Student: The target is Bud emergence protein 1, from Saccharomycetales.

Target sequence: GPLGSLYAIVLYDFKAEKADELTTYVGENLFICAHHNCEWFIAKPIGRLGGPGLVPVGFVSIIDIATGYATGNDVIEDIKSVNLPTVQEWKSNIARYKASNISLGSVE

Starting antibody Fv, numbered sequentially along each chain: VH: QVQLVQSGAEVKKPGASVKVSCKASGYNINAGSIQWVRQAPGQGLEWMGEITPFFGITEYTENFKDRVTMTRDTSTSTVYMELSSLRSEDTAVYYCARGRLTLGGHLYLDVWGQGTLVTVSS VL: DIQMTQSPSSLSASVGDRVTITCGASENIDDDLNWYQQKPGKAPKLLIYGADNLEDGVPSRFSGSGSGTDFTLTISSLQPEDFATYYCQNSWGPPYTFGQGTKVEIK

Structure prediction before any mutation:
């Protein structure tokens, strides 16, 4: 089935230290596709190349796409409201997708 | 550059408490978790628990849940581990370590404090 | 809780030897397995994460392999600075248990 997602704006610069992390800058918009224990988001930048990569949840504010402003909610409430997958669920969906497309050879 | 610096060695009597500090520098402490691992003399590593400093959420092993409290002060980039009702078998080096994730969600401990020796003797 | 069992508990080897250490998990942990090196009086140092990813700054003679329940750390050509104790760690979920350690000594 379809995966839930969120949109966020970066509040504090985050400098990636590892290949799996996403360097982000204050004011950037991110597309959020998964979380790990409400500690990290898997995110992609909107408007530039990059990601997916890890960004700490405390460095972003979740955006209500209808208003363009921050939701004002606890981040846990926002995660639940769209059924944002855990990293494990997100990883499992990617694995199932790759397995179902094994003969197509397009997923790297 | 990224460092965890722990408080100094402590000598305690049975029944007392000890509070070990772990100060982060070179990164924002809200970027990840802090894990606590202890090592008794001549023994292996024992995972005690973790704290996510941004939320203050903790997870402890069953062995320690009734005696350990982990807290944070993000304004000073410091986390604390307090162990109460000390016994002689609590004599160990206590380490803090930074927990980070791979994209696939694998936790790993990439930066370790220097360790804090706690000696419990009558 | 997931138990991690290392083999052997200790070994003696000469400089230049190929050294293999194994780690078994009591349950399937996919590739959620880390390896650490610890020298006497020092904190552990991360070598391998996610079963087979080499940490930055760790020499390429170290490698990890395995998935599920059976994992291996290999040192292709042992150097004098590699005499230490090595630990595996389950990172599937808390408690993030460690193996009992493998001490690598000079022959």
């Amino acid at each position: 089935g379809p995966l839930g997602s969120l949109y966020a704006i970066v509040l504090y610069d985050f400098k990636a230290e590892k290949a799996d992390e996403l360097t982000t800058y204050v004011g950037e918009n991110l597309f959020i596709c998964a979380h790990h224990n409400c500690e990290w988001f898997i995110a992609k930048p909107i408007g530039r190349l990059g990601g997916p990569g890890l960004v700490p949840v405390g460095f972003v504010s979740i955006i209500d796409i209808a208003t363009g402003y921050a939701t004002g909610n606890d981040v846990i409430e926002d995660i639940k409201s769209v059924n944002l997958p855990t990293v494990q669920e997100w990883k499992s969906n990617i694995a199932r997708y790759k397995a179902s497309n094994i003969s197509l050879g397009s997923v790297e | 550059q990224v460092q965890l610096v722990q408080s100094g060695a402590e000598v305690k009597k049975p029944g007392a408490s000890v509070k070990v500090s772990c100060k982060a520098s070179g990164y924002n402490i809200n970027a990840g978790s802090i894990q606590w691992v202890r090592q008794a003399p001549g023994q292996g590593l024992e995972w005690m628990g973790e704290i996510t400093p941004f939320f203050g959420i903790t997870e402890y092993t069953e062995n320690f849940k009734d005696r350990v409290t982990m807290t944070r002060d993000t304004s000073t980039s410091t986390v604390y581990m307090e162990l109460s009702s000390l016994r002689s078998e609590d004599t160990a080096v206590y380490y803090c370590a930074r927990g980070r994730l791979t994209l696939g969600g694998h936790l790993y401990l990439d930066v370790w404090g220097q360790g804090t020796l706690v000696t419990v003797s009558s | 809780d997931i138990q991690m069992t290392q083999s052997p508990s200790s070994l003696s080897a000469s400089v230049g030897d190929r050294v293999t250490i194994t780690c078994g998990a009591s349950e399937n942990i996919d590739d959620d397995l880390n390896w650490y090196q610890q020298k006497p009086g020092k904190a552990p140092k991360l070598l391998i994460y996610g079963a087979d990813n080499l940490e930055d700054g760790v020499p390429s003679r170290f490698s990890g392999s395995g998935s599920g329940t059976d994992f291996t750390l290999t040192i292709s050509s042992l150097q004098p600075e590699d005499f230490a104790t090595y630990y595996c760690q389950n990172s599937w979920g808390p408690p993030y248990t460690f193996g009992q350690g493998t001490k690598v000594e000079i022959k």

Tutor: Every structure and outcome here comes from a computer prediction, and none from a measurement.

Student: Would heavy R100L be a gain or a loss for binding?

Tutor: A predicted loss. In CDR-H3, heavy R100 forms salt bridges with target E17 and E21 and rests against W40. Leucine still meets W40 and reaches target K18, but it cannot pair with the acids, which probably explains the drop.

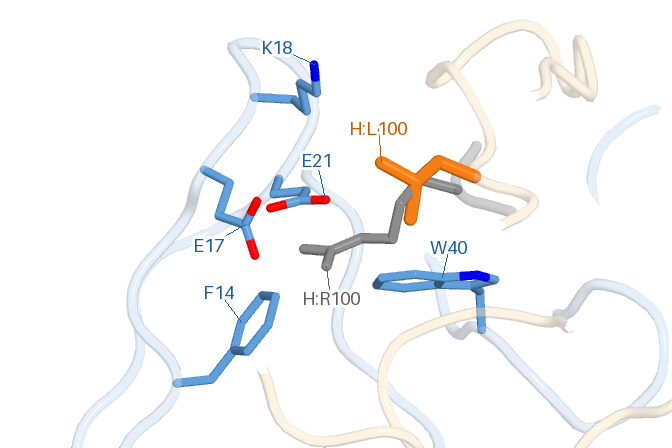
Heavy R100L near target E17, K18, E21 and W40, with the old side chain gray, the new one orange and target residues blue. Dashes in these pictures mark polar contacts in a single prediction; a bond that most other predictions lack is treated as absent in the text.

Student: Heavy G99I: keep or toss?

Tutor: Either; predicted binding is about the same, so glycine stays. Neither residue holds a steady target contact. Elsewhere, hydrogen bonds to target E39 appear while contacts with V57 and K18 disappear, with no net benefit.

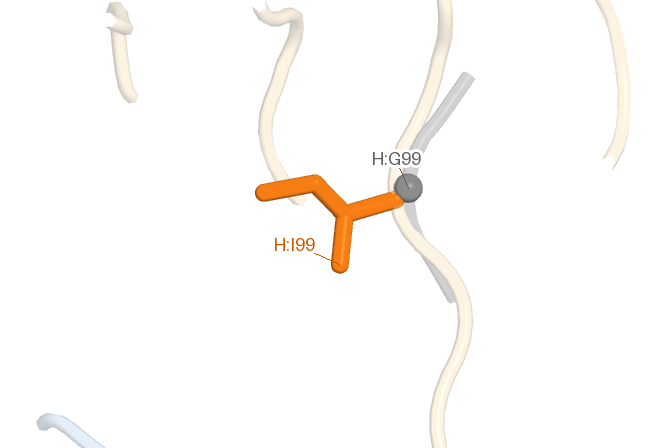
Heavy G99I, with no target residue close enough to draw.

Student: In the model, does heavy A31M tighten or loosen the complex?

Tutor: It loosens it greatly, leaving no reliable predicted pose. Heavy A31, in CDR-H1, nestles against target P56 and F59, and that spot may lack room for methionine.

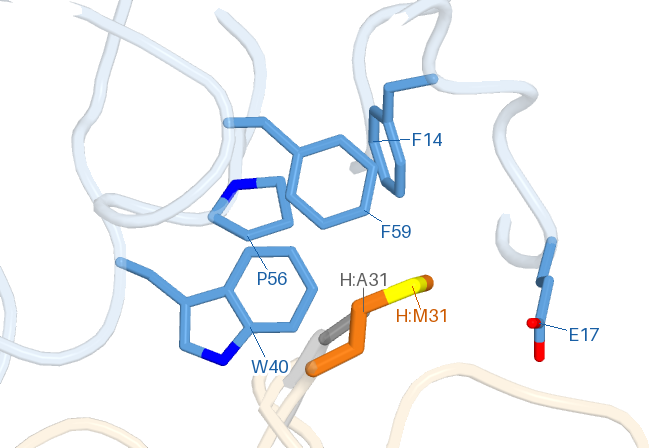
Heavy A31M near target W40, P56 and F59.

Student: Before I order heavy L103A, does it hurt binding?

Tutor: Yes, predicted binding suffers badly, and the model cannot place the antibody with confidence. Heavy L103 lies against target D20, I42 and G53, and its backbone hydrogen-bonds to D20. Alanine could still offer that bond, so the missing nonpolar bulk is the likelier cause.

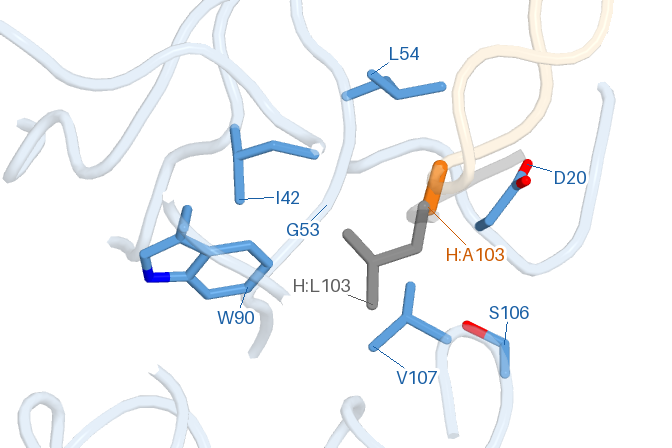
Heavy L103A near target D20, I42, G53 and L54.

Student: Is heavy S33R a gain or a loss?

Tutor: Neither, by prediction. The CDR-H1 serine has no steady target contact, whereas arginine forms a salt bridge with target E39. The cost of pulling both charges out of water may cancel the benefit. Serine stays.

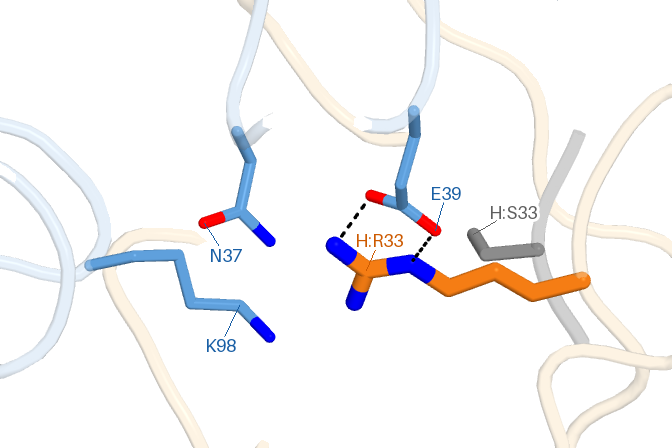
Heavy S33R near target N37, E39 and K98.

Student: Keep or toss heavy T102K + G104A + D110G?

Tutor: Toss; predicted binding is far worse, with no dependable pose. Heavy T102 only grazes target D20 and L54, and heavy G104 grazes V87 and K91. Heavy D110 pairs with target K18, though it also sits near the like-charged E17. Losing that pairing or disturbing the loop could matter, but no single mutation can be blamed.

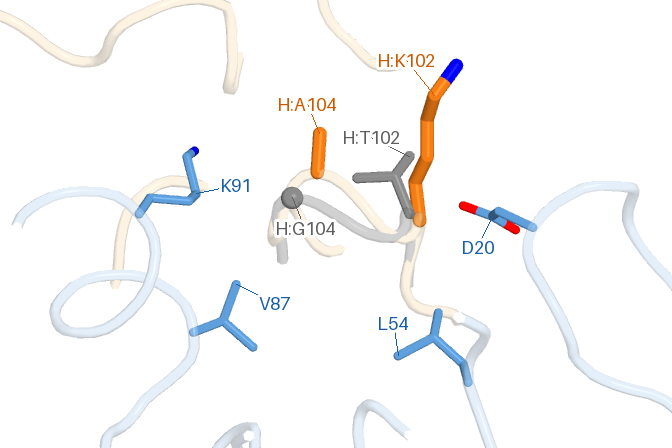
Heavy T102K + G104A near target D20, L54, V87 and K91.

Student: Does heavy G105L tighten or loosen the modelled complex?

Tutor: It loosens it sharply, and the pose becomes uncertain. Heavy G105 just brushes target H36 and V87. Leucine may crowd them, or CDR-H3 may need a backbone turn that glycine makes easily.

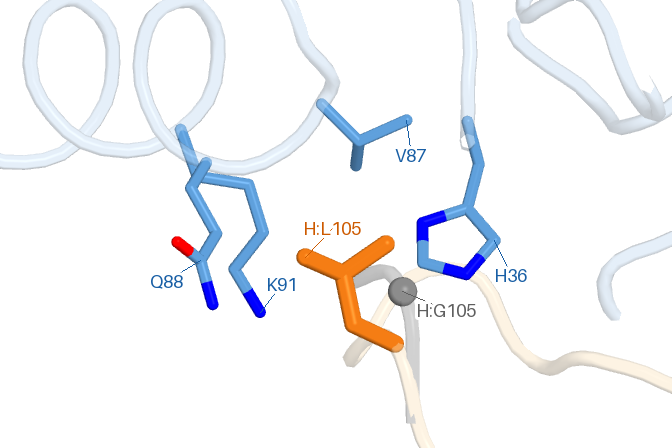
Heavy G105L near target H36, V87, Q88 and K91.

Student: Would ordering heavy R100Y cost me binding?

Tutor: Yes, a great deal in the prediction, which finds no trustworthy pose. Tyrosine might suit target W40, but like leucine it lacks the charge to pair with E17 and E21. Its rigid ring may also fit less well.

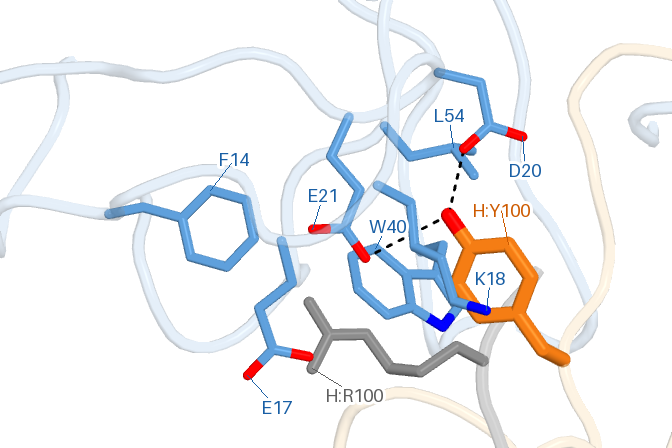
Heavy R100Y near target E17, E21 and W40.

Student: Gain or loss for heavy L103P?

Tutor: A large predicted loss, with no convincing pose. Proline gives up leucine's reach toward target I42, constrains the loop and has no backbone NH to donate, which may cost the bond to target D20. Together with alanine, this suggests leucine's side chain matters.

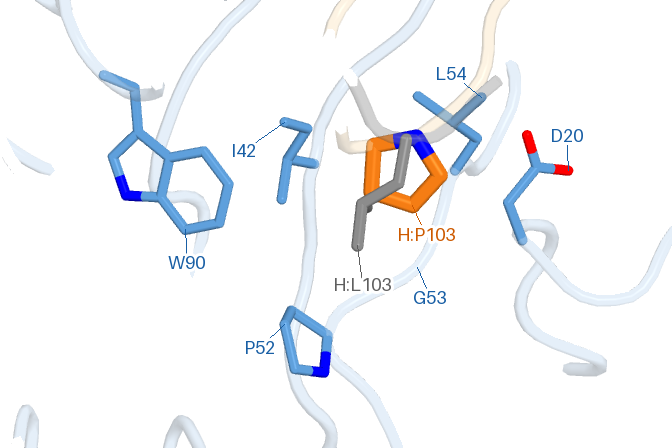
Heavy L103P near target D20, I42 and G53.

Student: Do I keep or toss heavy R98Y?

Tutor: Toss; predicted binding falls steeply and the placement becomes unreliable. Heavy R98, at the base of CDR-H3, forms a salt bridge with target E17 that tyrosine cannot replace. That acid seems to favor having both arginines nearby.

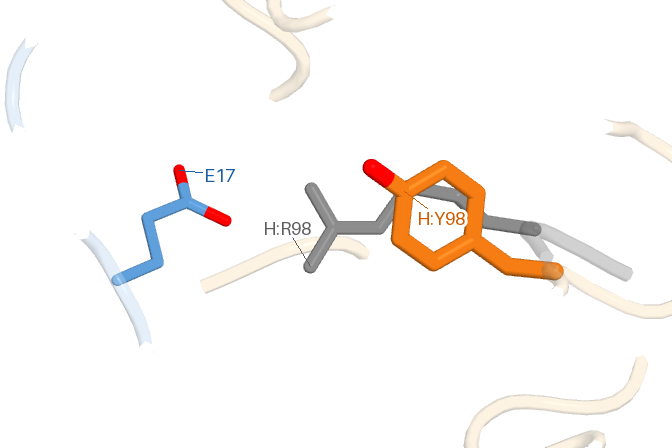
Heavy R98Y near target E17.

Student: Is the modelled complex tighter or looser with heavy G104P?

Tutor: Much looser, with no settled pose. The glycine's light touch on target V87 and K91 hardly explains that. More likely, proline forces an unsuitable backbone shape right beside heavy L103.

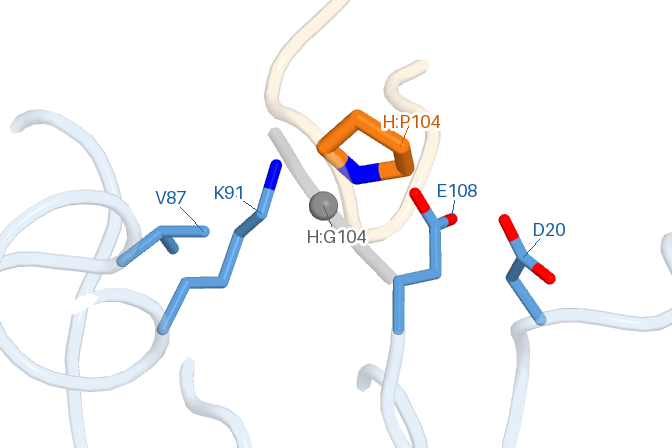
Heavy G104P near target D20, V87 and K91.

Student: Before heavy F54Y goes on the order sheet, does it hurt binding?

Tutor: No, it is predicted to help, and this becomes the best design so far. Both rings lie against target V57 and G58 from CDR-H2. The added hydroxyl may suit a partly exposed position, but the unchanged contacts don't explain the gain.

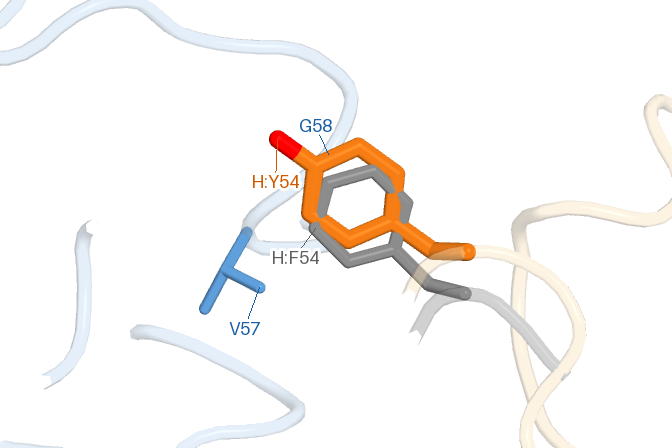
Heavy F54Y near target V57 and G58.

Student: On that design, is heavy Y54H + F55Y + G104E a gain or a loss?

Tutor: A predicted gain, and all three carry forward. Heavy H54 retains target G58 but lets go of V57, while heavy Y55 covers V57 and V75 as phenylalanine did. Heavy E104 rests against target K91, which glycine only skimmed, and their opposite charges may help. Heavy L101 also picks up target L54, while heavy R98 comes near the like-charged K18. No one mutation can take the credit, but position 104 evidently need not be glycine.

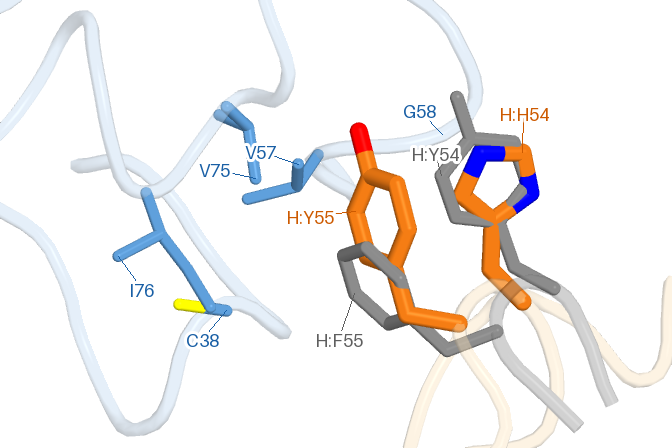
Heavy Y54H + F55Y near target V57, G58 and V75.

Student: And heavy L101Q, keep or toss?

Tutor: Toss; predicted binding is far below the best design so far. Leucine sits against target H36, W40 and L54, and glutamine trades all that for a hydrogen bond to E39. Heavy G105 gains a backbone bond to target H36, but heavy D110 loses its salt bridge to K18. The new polar contacts seem a poor substitute for nonpolar packing.

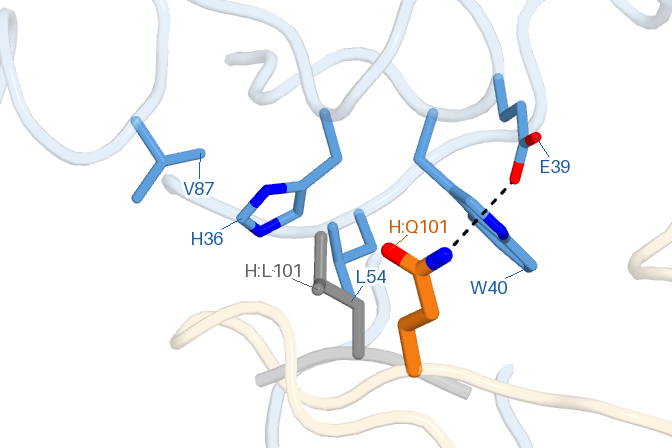
Heavy L101Q near target H36, E39, W40 and L54.

Student: Does heavy L107V tighten or loosen things in the model?

Tutor: It tightens the complex, so valine joins the best design so far. Leucine has no steady target contact, and valine only brushes target H36. That is too little to explain the gain; perhaps the shorter, branched side chain helps CDR-H3 settle.

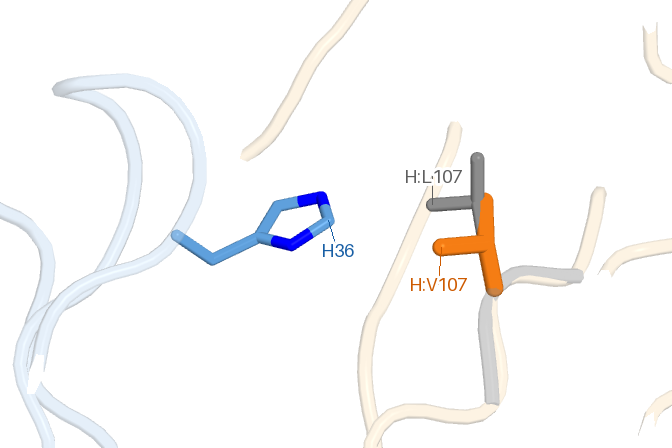
Heavy L107V near target H36.

Student: If I order heavy T52I, does binding suffer?

Tutor: No, it is predicted to be essentially neutral. Threonine in CDR-H2 touches target E39, and isoleucine adds N37. These polar neighbors may offer little reward for a greasier side chain, so threonine stays.

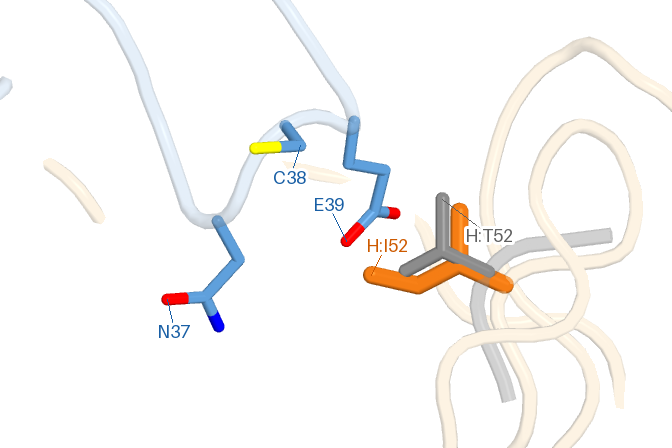
Heavy T52I near target N37, C38 and E39.

Student: Would heavy T52I + heavy H54Y + light P94L be a gain or a loss?

Tutor: Neither in the prediction, so none carries forward. Heavy 52 still touches target E39, heavy 54 still touches G58, and light 94, in CDR-L3, has no steady target contact either way. A salt bridge appears between heavy E104 and target K91 without improving the outcome.

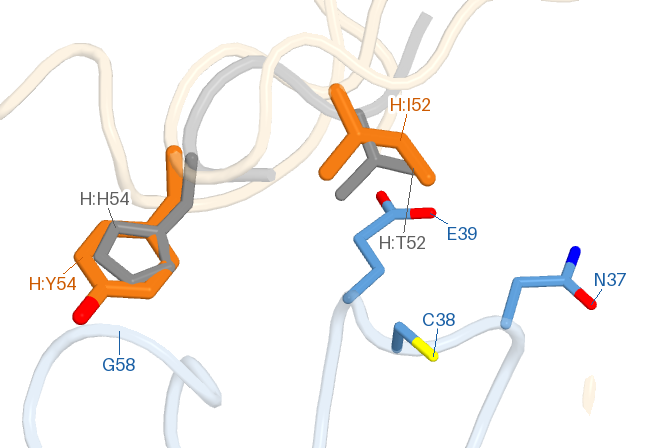
Heavy T52I + H54Y near target N37, C38, E39 and G58.

Student: Keep or toss heavy L109M?

Tutor: Either; predicted binding barely moves, and leucine stays. Neither residue steadily contacts the target, and one nonpolar side chain probably supports CDR-H3 about as well as the other.

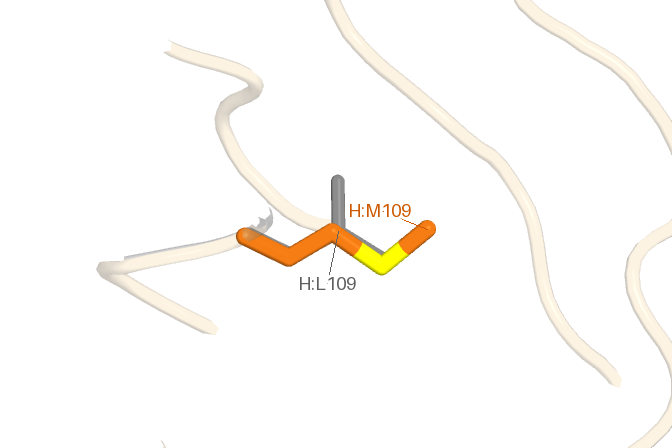
Heavy L109M, with no target residue near enough to show.

Student: Which design is best overall?

Tutor: The one with heavy F54H + F55Y + G104E + L107V. It is predicted to bind far better than the start, and its modelled interface is confident.

Final sequence: VH: QVQLVQSGAEVKKPGASVKVSCKASGYNINAGSIQWVRQAPGQGLEWMGEITPHYGITEYTENFKDRVTMTRDTSTSTVYMELSSLRSEDTAVYYCARGRLTLEGHVYLDVWGQGTLVTVSS VL: DIQMTQSPSSLSASVGDRVTITCGASENIDDDLNWYQQKPGKAPKLLIYGADNLEDGVPSRFSGSGSGTDFTLTISSLQPEDFATYYCQNSWGPPYTFGQGTKVEIK

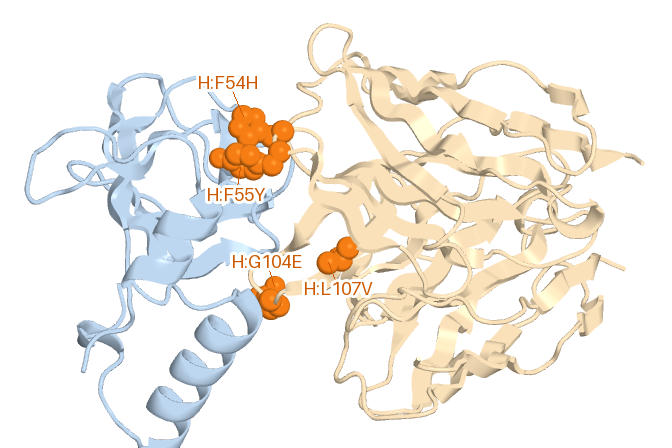
The final complex, with the target pale blue, the binder pale orange and side chains that differ from the start as orange spheres.

Student: So what does this target want from a binder?

Tutor: The predictions favor a CDR-H3 that combines charge with nonpolar packing. Heavy R98 and R100 both pair with target E17, and R100 also with E21. Heavy D110 and light E55 meet target K18, though neither is tested alone. Leucine suits heavy 101, against target H36, W40 and L54, and heavy 103, against D20, I42 and P52 through L54.

Around that core, they favor small residues at heavy 31 and 105, valine at heavy 107, and rings with a polar group at heavy 54 and 55, beside target G58, V57 and V75. Glutamate fits at heavy 104 near target K91, though it and Y55 improve the prediction only as part of a combination.

They argue against removing either arginine's charge, shrinking heavy L103, making heavy L101 polar, adding bulk at heavy 31 or 105, and placing proline at heavy 103 or 104. Extra contacts around target N37 and E39 bring no predicted gain.